Designing a minibinder against Polaromonas phosphoserine phosphatase

Target sequence: MQPTEISPGLVVNVATPDLKLSDFKLIAFDMDSTLINIECVDEIADAAGRKAEVAAITEAAMRGEISDYKESLRQRVALLKGVSVASMDEVYRTRLRLNPGAARLVQACKDAGLKVLLVSGGFTFFTDRIRDELGIDYTRSNVLETTDGLLTGRMVDQPWGDICDGEEKRKMLLETCGQLGISPRQAIAMGDGANDLPMMGEAGLSVAYHAKPRVREQAMVAINEGGLDRLLELVK

Starting binder: SKKVTEKQKEELEEFFEEFKEEKEETDNYGELLDFLFDFLSQYDNKKEIQKEFSKLYEEWKKEQ

Here is the predicted structure of the unmutated complex.
């Protein structure tokens, strides 16, 4: 199937004839740069005046000194040592916004009977608040350790694992489908980055949102302009 | 076998073209890190790919 741009910025890579929201029972979202406008770890670091230290981690990675994604995240989280929970709340209130159409899409899915899953390499501080704001049914993300209202610079291991990476997002999607008694083919997965591809590959409908080229090309649908709710243009 | 393939080079170049075009106002280093590690995870010749990535990154930095 050749990609078809059915309207400006809305590309269908795999034909989806007679697509109906009611054919699905679950929709899963990545949080950072998909459901919300920011990368939470980097935004907290920036607000704390540690931008130069984040840049140093990037330079170390370019030299091959950081071995993988989990180590990179651990080093970035370590830069947050001493940041107050109050400062994270301020980031949430003043910098974090839902991406265009997020609330509308989530509500349309809930009205159609879908459960909503939020999986993120971000943090429970933010996913919990987004969950409450949008009425999300399931979440999985990393837990920032705190002592006396301050970040320790560490994350807390969870029963499911240490860090919610791409494989963990895939596992959470499958676990949620199992809980619901549905096939992953009855799930929609939306993301922007390569770490969303494992989850998107399991889902019956994969949607790339303002995504990196590789992700945009591998998803069944790509939203390259406008909001998340552009997906509703494809459903009947 | 250890050399960066043409396909790998094209994928890296496409990423940096898109990254340049996104008009990120400031230092979005997290996105670069996430792409690098996700890309490397797909291939065995990681050291050679990382060298090519670092070259493109330095060129991108000069343009900022």
């Amino acid at each position: 199937m050749q990609p078809t741009e059915i309207s400006p910025g809305l590309v269908v890579n795999v034909a989806t004839p007679d697509l109906k929201l009611s054919d699905f029972k679950l929709i899963a979202f990545d949080m950072d740069s998909t459901l919300i406008n920011i990368e939470c770890v980097d935004e907290i670091a920036d607000a704390a005046g540690r931008k130069a230290e984040v840049a140093a981690i990037t330079e170390a990675a370019m030299r091959g000194e950081i071995s993988d994604y989990k180590e990179s995240l651990r080093q970035r989280v370590a830069l947050l040592k001493g940041v107050s929970v109050a400062s994270m709340d301020e980031v949430y209130r003043t910098r974090l916004r839902l991406n265009p159409g997020a609330a509308r899409l989530v509500q349309a899915c809930k009205d159609a009977g879908l459960k909503v899953l939020l999986v993120s390499g971000g943090f429970t501080f933010f996913t919990d608040r987004i969950r409450d704001e949008l009425g999300i049914d399931y979440t999985r993300s990393n837990v920032l350790e705190t002592t006396d209202g301050l970040l320790t610079g560490r994350m807390v291991d969870q029963p499911w694992g240490d860090i919610c990476d791409g494989e963990e997002k895939r596992k959470m999607l499958l676990e949620t489908c199992g809980q619901l008694g549905i096939s992953p083919r009855q799930a929609i997965a939306m993301g922007d980055g390569a770490n969303d591809l494992p989850m998107m590959g399991e889902a019956g409908l994969s949607v790339a949102y303002h995504a990196k080229p590789r992700v945009r090309e591998q998803a069944m649908v790509a939203i390259n302009e406008g909001g998340l709710d552009r997906l509703l243009e494809l459903v009947k | 076998s250890k050399k960066v393939t043409e396909k790998q080079k094209e994928e890296l170049e496409e990423f940096f073209e898109e990254f340049k075009e996104e008009k990120e106002e400031t230092d979005n280093y997290g996105e670069l890190l996430d792409f690098l590690f996700d890309f490397l995870s797909q291939y065995d010749n990681k050291k050679e790919i990382q060298k090519e990535f670092s070259k493109l990154y330095e060129e991108w930095k000069k343009e900022q």

All structures and binding changes here are computed predictions, not measurements.

1. True or false: a binder with Glu11→Gln, Gly30→Tyr and Asp34→Trp is predicted to bind less tightly than the starting design. Result: True, so the starting design stays. Originally, Gly30's backbone hydrogen-bonds to target Asp42, Asp34 forms a salt bridge with target Arg76, and Glu11 has no lasting contact. The variant cannot be placed reliably; the two bulky rings may crowd the start of the binder's second helix.

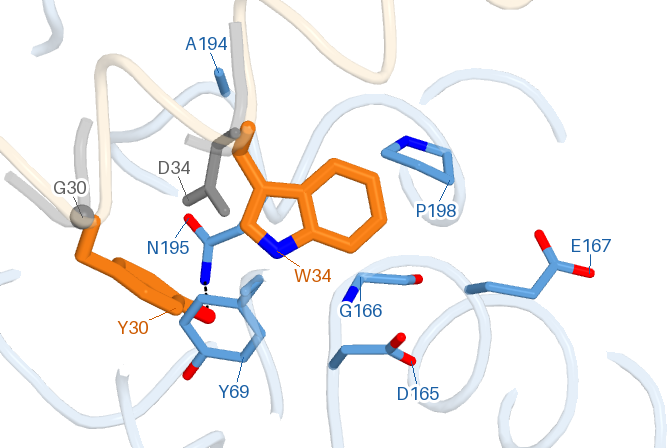
Asp34→Trp and Gly30→Tyr near target Tyr69, Asp165 and Asn195, with the old binder overlaid on the new pose (old side chains gray, new ones orange, target residues blue). In every panel, a dashed line is a polar contact in that particular model; a bond that most other predictions lack is treated as absent in the text.

2. Is the combination Glu18→Ile, Phe37→Asn and Tyr57→Met favourable for binding? Result: It is predicted to be neutral, and is not kept. Glu18's salt bridge to target Arg216, Phe37's packing against target Ile66 through Tyr69, and Tyr57's hydrogen bond to target Glu59 all disappear. The binder shifts, bringing its Phe35 against target Lys212 and Pro213, which may compensate.

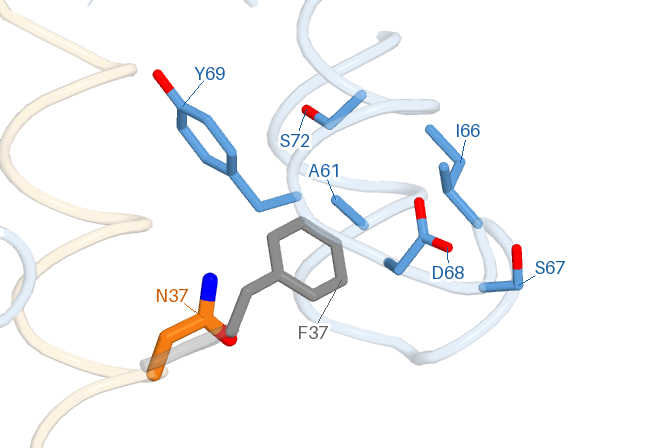
Phe37→Asn beside target Ala61, Ile66 and Tyr69.

3. Is binding stronger or weaker with Glu18→Gln, Tyr29→His, Gly30→His and Phe37→Glu? Result: Neither; predicted binding is about equal, and the starting design remains. In a shifted pose, His29 and His30 add hydrogen bonds to target Thr58 and Glu39 respectively, while binder positions 18 and 37 lose their contacts. Gains and losses plausibly cancel.

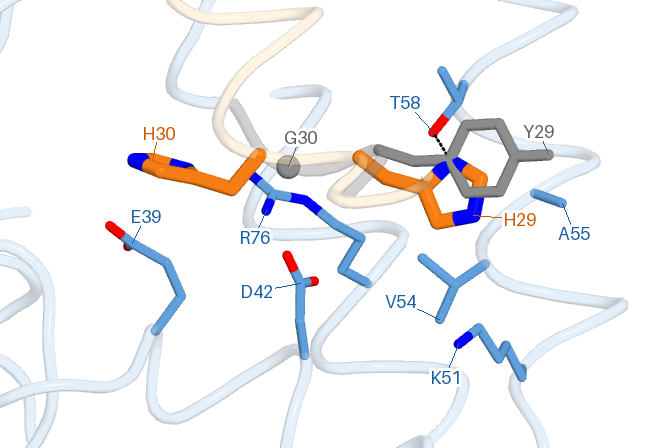
Tyr29→His and Gly30→His with target Glu39, Asp42 and Thr58.

4. Do Gly30→Lys, Asp34→Met and Leu36→Trp cost any binding? Result: No, predicted binding holds, but they are not adopted. Methionine cannot keep Asp34's salt bridge to target Arg76, and tryptophan enlarges a side chain that rested on target Ala61. The new pose is too uncertain for contacts to explain the tie.

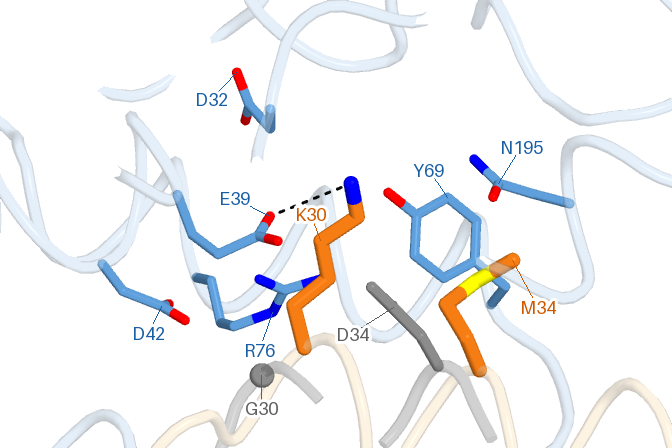
Gly30→Lys and Asp34→Met with target Glu39, Asp42 and Arg76.

5. Does a design with Tyr29→Thr, Lys46→Pro and Gln50→Lys gain or lose affinity? Result: Neither; computed affinity is about unchanged, so nothing carries forward. Thr29 adds hydrogen bonds to target Ala55 and Thr58, where tyrosine only packed. Lys50 keeps glutamine's bond to the backbone of target Ala61 and adds one to Ile66, while binder position 46 stays unengaged. Losing binder Glu31's salt bridge to target Lys212 may offset these additions.

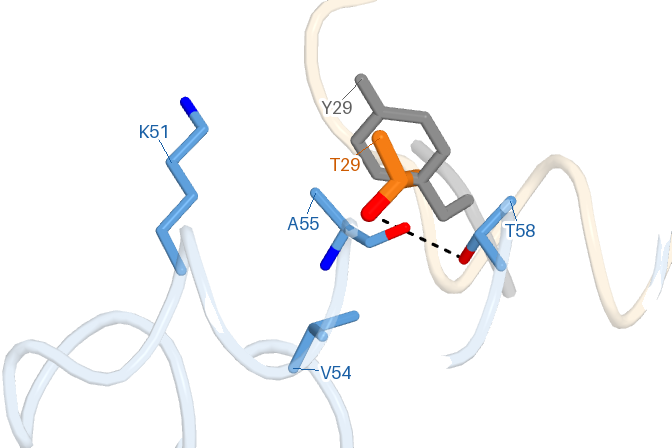
Tyr29→Thr beside target Ala55 and Thr58.

6. Where does a variant with Phe15→Glu, Thr26→Gln and Tyr29→Asn stand against the best design so far? Result: Level in predicted binding, so the starting design stays. Binder position 15 trades target Lys212 for Arg214, and Gln26 loses a glancing contact with target Lys51. Asn29 still lies against target Ala55 and Thr58, suggesting that this patch does not require a ring.

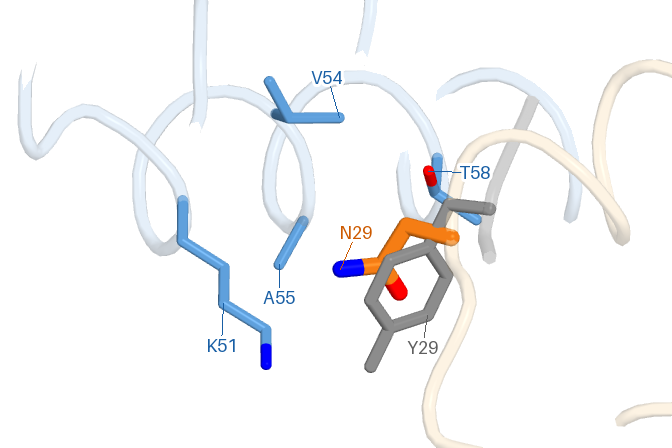
Tyr29→Asn beside target Val54, Ala55 and Thr58.

7. True or false: Leu33→Trp, Gln50→Asn and Tyr57→Leu together loosen binding. Result: True in the prediction, and they are dropped. Leu33 had fitted against target Thr58 and Arg76, Gln50 had bonded to target Ala61, and Tyr57 to target Glu59. No dependable pose emerges. Tryptophan may be too large, and leucine lacks tyrosine's hydroxyl, but neither effect is isolated.

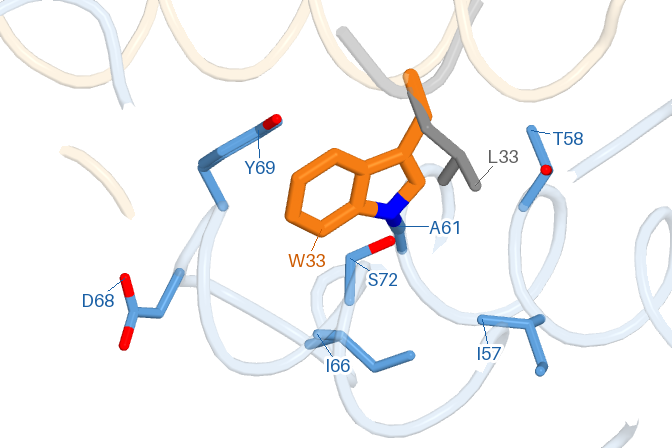
Leu33→Trp among target Thr58, Ala61 and Ser72.

8. Would you call Leu33→His with Ser54→Tyr a favourable change? Result: It is computed to be neutral, and is set aside. His33 adds hydrogen bonds to target Thr58 and Ser72, while Tyr54 exchanges serine's bond to the backbone of target Met62 for packing. Binder Asp34 loses its salt bridge to target Arg76, perhaps cancelling any benefit.

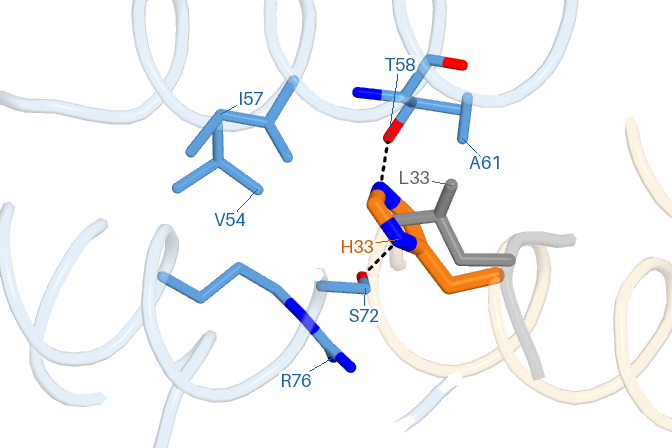
Leu33→His among target Thr58, Ser72 and Arg76.

9. Which word fits binding after Asn28→Pro, Leu33→Thr and Gln50→Lys: stronger or weaker? Result: Stronger, as modelled, making this the best design so far. Thr33 replaces leucine's packing with a hydrogen bond to target Thr58. Pro28 grazes target Lys51 instead of Asp42 and may stiffen the binder's loop. Lys50 loses glutamine's hydrogen bond to target Ala61. No single mutation can be credited.

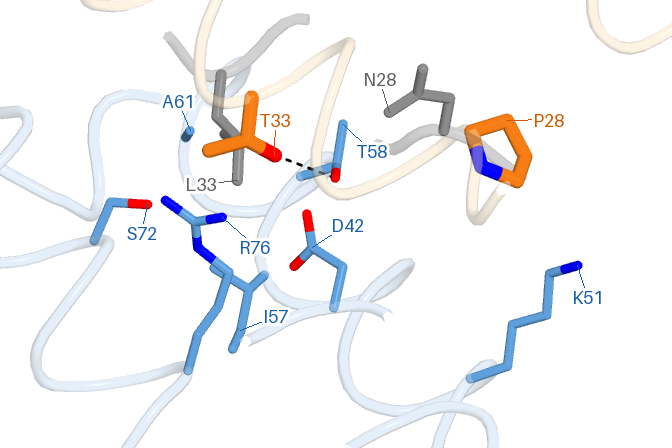
Leu33→Thr and Asn28→Pro with target Asp42, Lys51 and Thr58.

10. Is there a binding cost to adding Gln42→Leu and Glu58→Ile? Result: No, predicted binding improves, and both are kept. Leu42 gives up a hydrogen bond to target Arg214 but packs against both that residue and target Ala194. Leucine plausibly suits alanine's methyl group and arginine's aliphatic stem. Binder position 58 makes no lasting contact before or after.

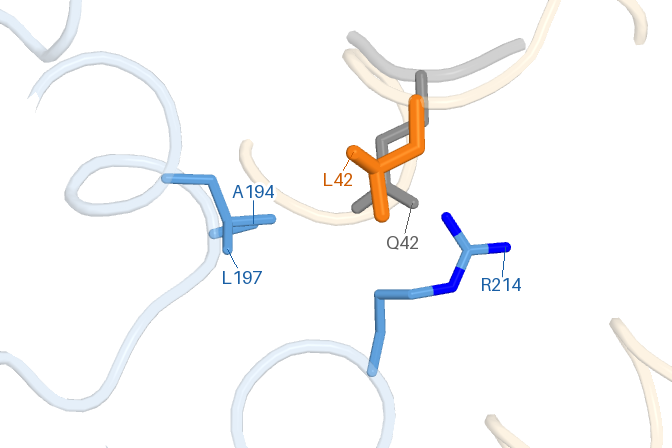
Gln42→Leu beside target Ala194, Leu197 and Arg214.

11. Is affinity gained or lost with Glu25→Lys, Tyr29→Thr and Glu31→Lys? Result: Predicted affinity rises, and all three carry forward. Glu31 had paired with target Lys212; in a shifted pose, Lys31 lies against target Glu39 and bonds through its backbone to target Asp42. Positive charge may suit this acidic patch. Thr29 sheds tyrosine's packing but retains the backbone bond to target Thr58. The gain comes despite Lys25 sitting near the target's like-charged Lys212.

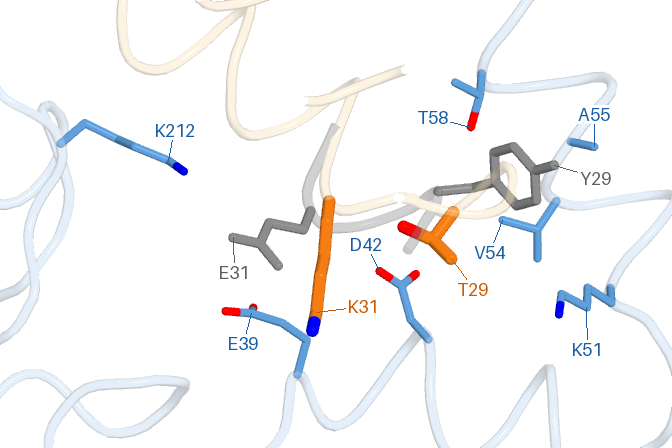
Tyr29→Thr and Glu31→Lys with target Glu39, Asp42, Thr58 and Lys212.

12. Where do Lys9→Met and Lys23→Tyr put the binder relative to the best design so far? Result: Ahead in computed binding, so both stay. Neither lysine engaged the target consistently, nor does Met9. Tyr23 packs against target Glu59 and hydrogen-bonds to it, which makes its ring and hydroxyl the likelier source of the gain.

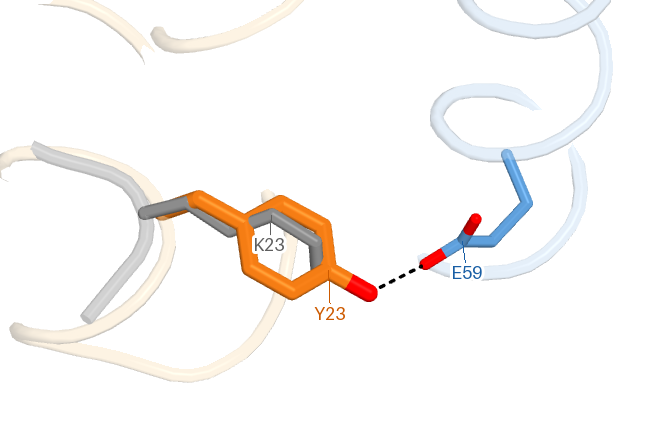
Lys23→Tyr beside target Glu59.

13. True or false: Thr29→Gln, Leu36→Tyr and Tyr57→Gln make binding less tight. Result: True; predicted binding is far weaker, and they are discarded. Thr29's backbone had bonded to target Thr58, while Leu36 and Tyr57 both covered target Met62. More polar replacements may suit that methionine poorly, though without a trustworthy pose this remains a guess.

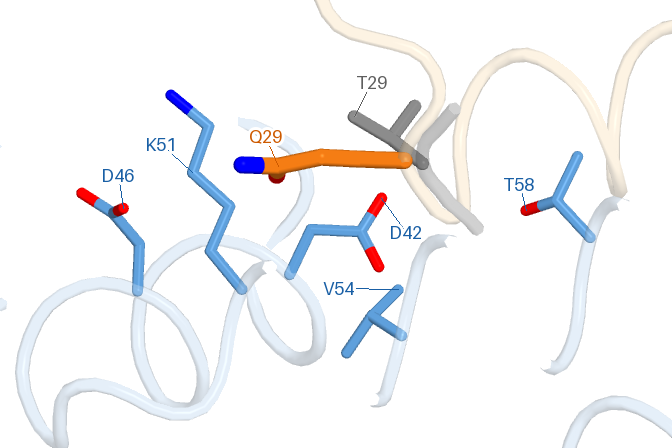
Thr29→Gln near target Lys51, Val54 and Thr58.

14. Do Phe35→Asp, Ile49→Leu and Leu56→Lys favour binding? Result: Yes, the prediction is favourable, and all are adopted. Phe35 merely rested against target Lys212, whereas Asp35 keeps that contact and adds a salt bridge. Binder positions 49 and 56 have no regular target contact either way, so charge pairing is the most plausible explanation.

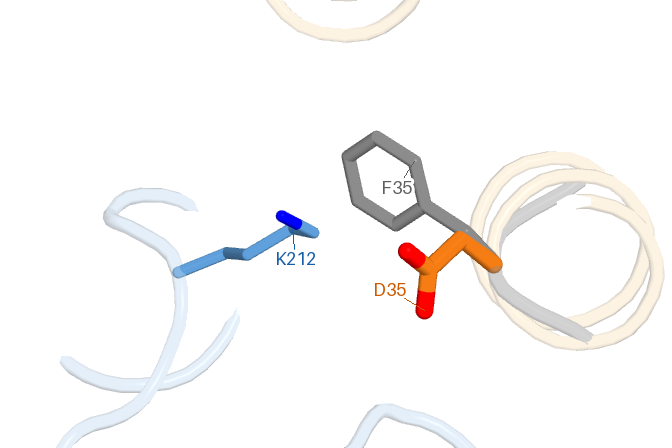
Phe35→Asp beside target Lys212.

15. Do Val4→Pro, Glu24→Lys, Asp27→Gly and Leu36→Phe make binding stronger or weaker? Result: Stronger in the prediction, and all four are kept. Only Phe36 touches the target, meeting Met62 as leucine did. Binder Pro28 gains a backbone hydrogen bond to target Thr58, perhaps because the neighbouring glycine lets the loop adjust. The contacts do not single out a cause.

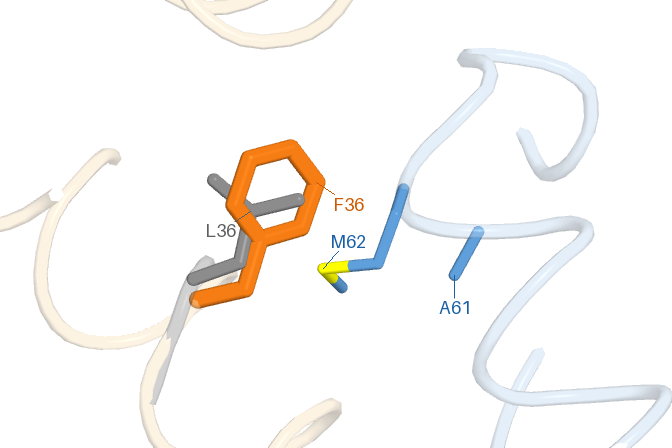
Leu36→Phe beside target Ala61 and Met62.

16. Do Phe36→Leu and Lys50→His cost anything in binding? Result: No, modelled binding holds, but without a gain they are not kept. Leu36 still meets target Met62, suggesting that the ring is dispensable. His50 bonds to the target backbone at Ala61, where lysine reached Ile66 and Ser67. Binder Asp35's salt bridge to target Lys212 disappears without a net penalty.

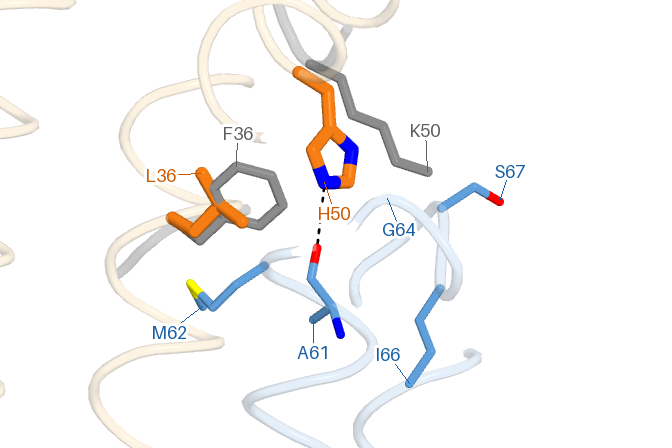
Lys50→His and Phe36→Leu with target Ala61, Met62, Ile66 and Ser67.

The overall best is design 15, which accumulates the mutations of designs 9, 10, 11, 12, 14 and 15. It is predicted to bind far better than the starting design, with a confidently modelled interface.

Its sequence: SKKPTEKQMEELEEFFEEFKEEYKKTGPTGKLTDDFFDFLSLYDNKKELKKEFSKKYIEWKKEQ

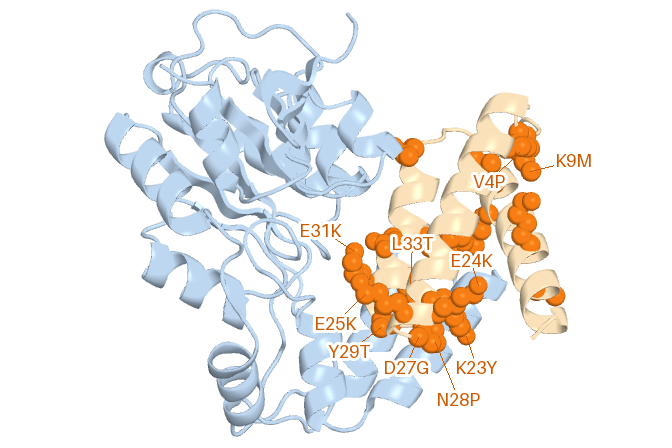
The whole final complex, with the target pale blue, the binder pale orange and side chains that differ from the start as orange spheres.

The predictions favour a compact binder loop leading into the second helix: Pro28, Thr29 and the small, polar Thr33 hydrogen-bond to target Thr58, while the backbones of Gly30 and Lys31 meet target Asp42. Along that helix they favour complementary charges, with Lys31 by target Glu39, Asp34 by target Arg76 and Asp35 by target Lys212, followed by a nonpolar Leu42 against target Ala194 and Arg214.

The favoured design also surrounds target Met62 with the binder's hydrophobic Phe19, Phe36 (leucine appears to serve too), Phe53 and Tyr57. Binder Tyr23 offers a hydroxyl to target Glu59, and binder Lys50 and Ser54 bond to the target's backbone. Binder Phe37 covers target Ile66 through Tyr69, although shifted poses tolerated its loss.

The predictions argue against combinations that put tryptophan or tyrosine at binder positions 30, 33, 34 or 36: each lacked a reliable pose, and all but one weakened predicted binding. Because mutations always came in groups, these preferences for individual positions remain inferences.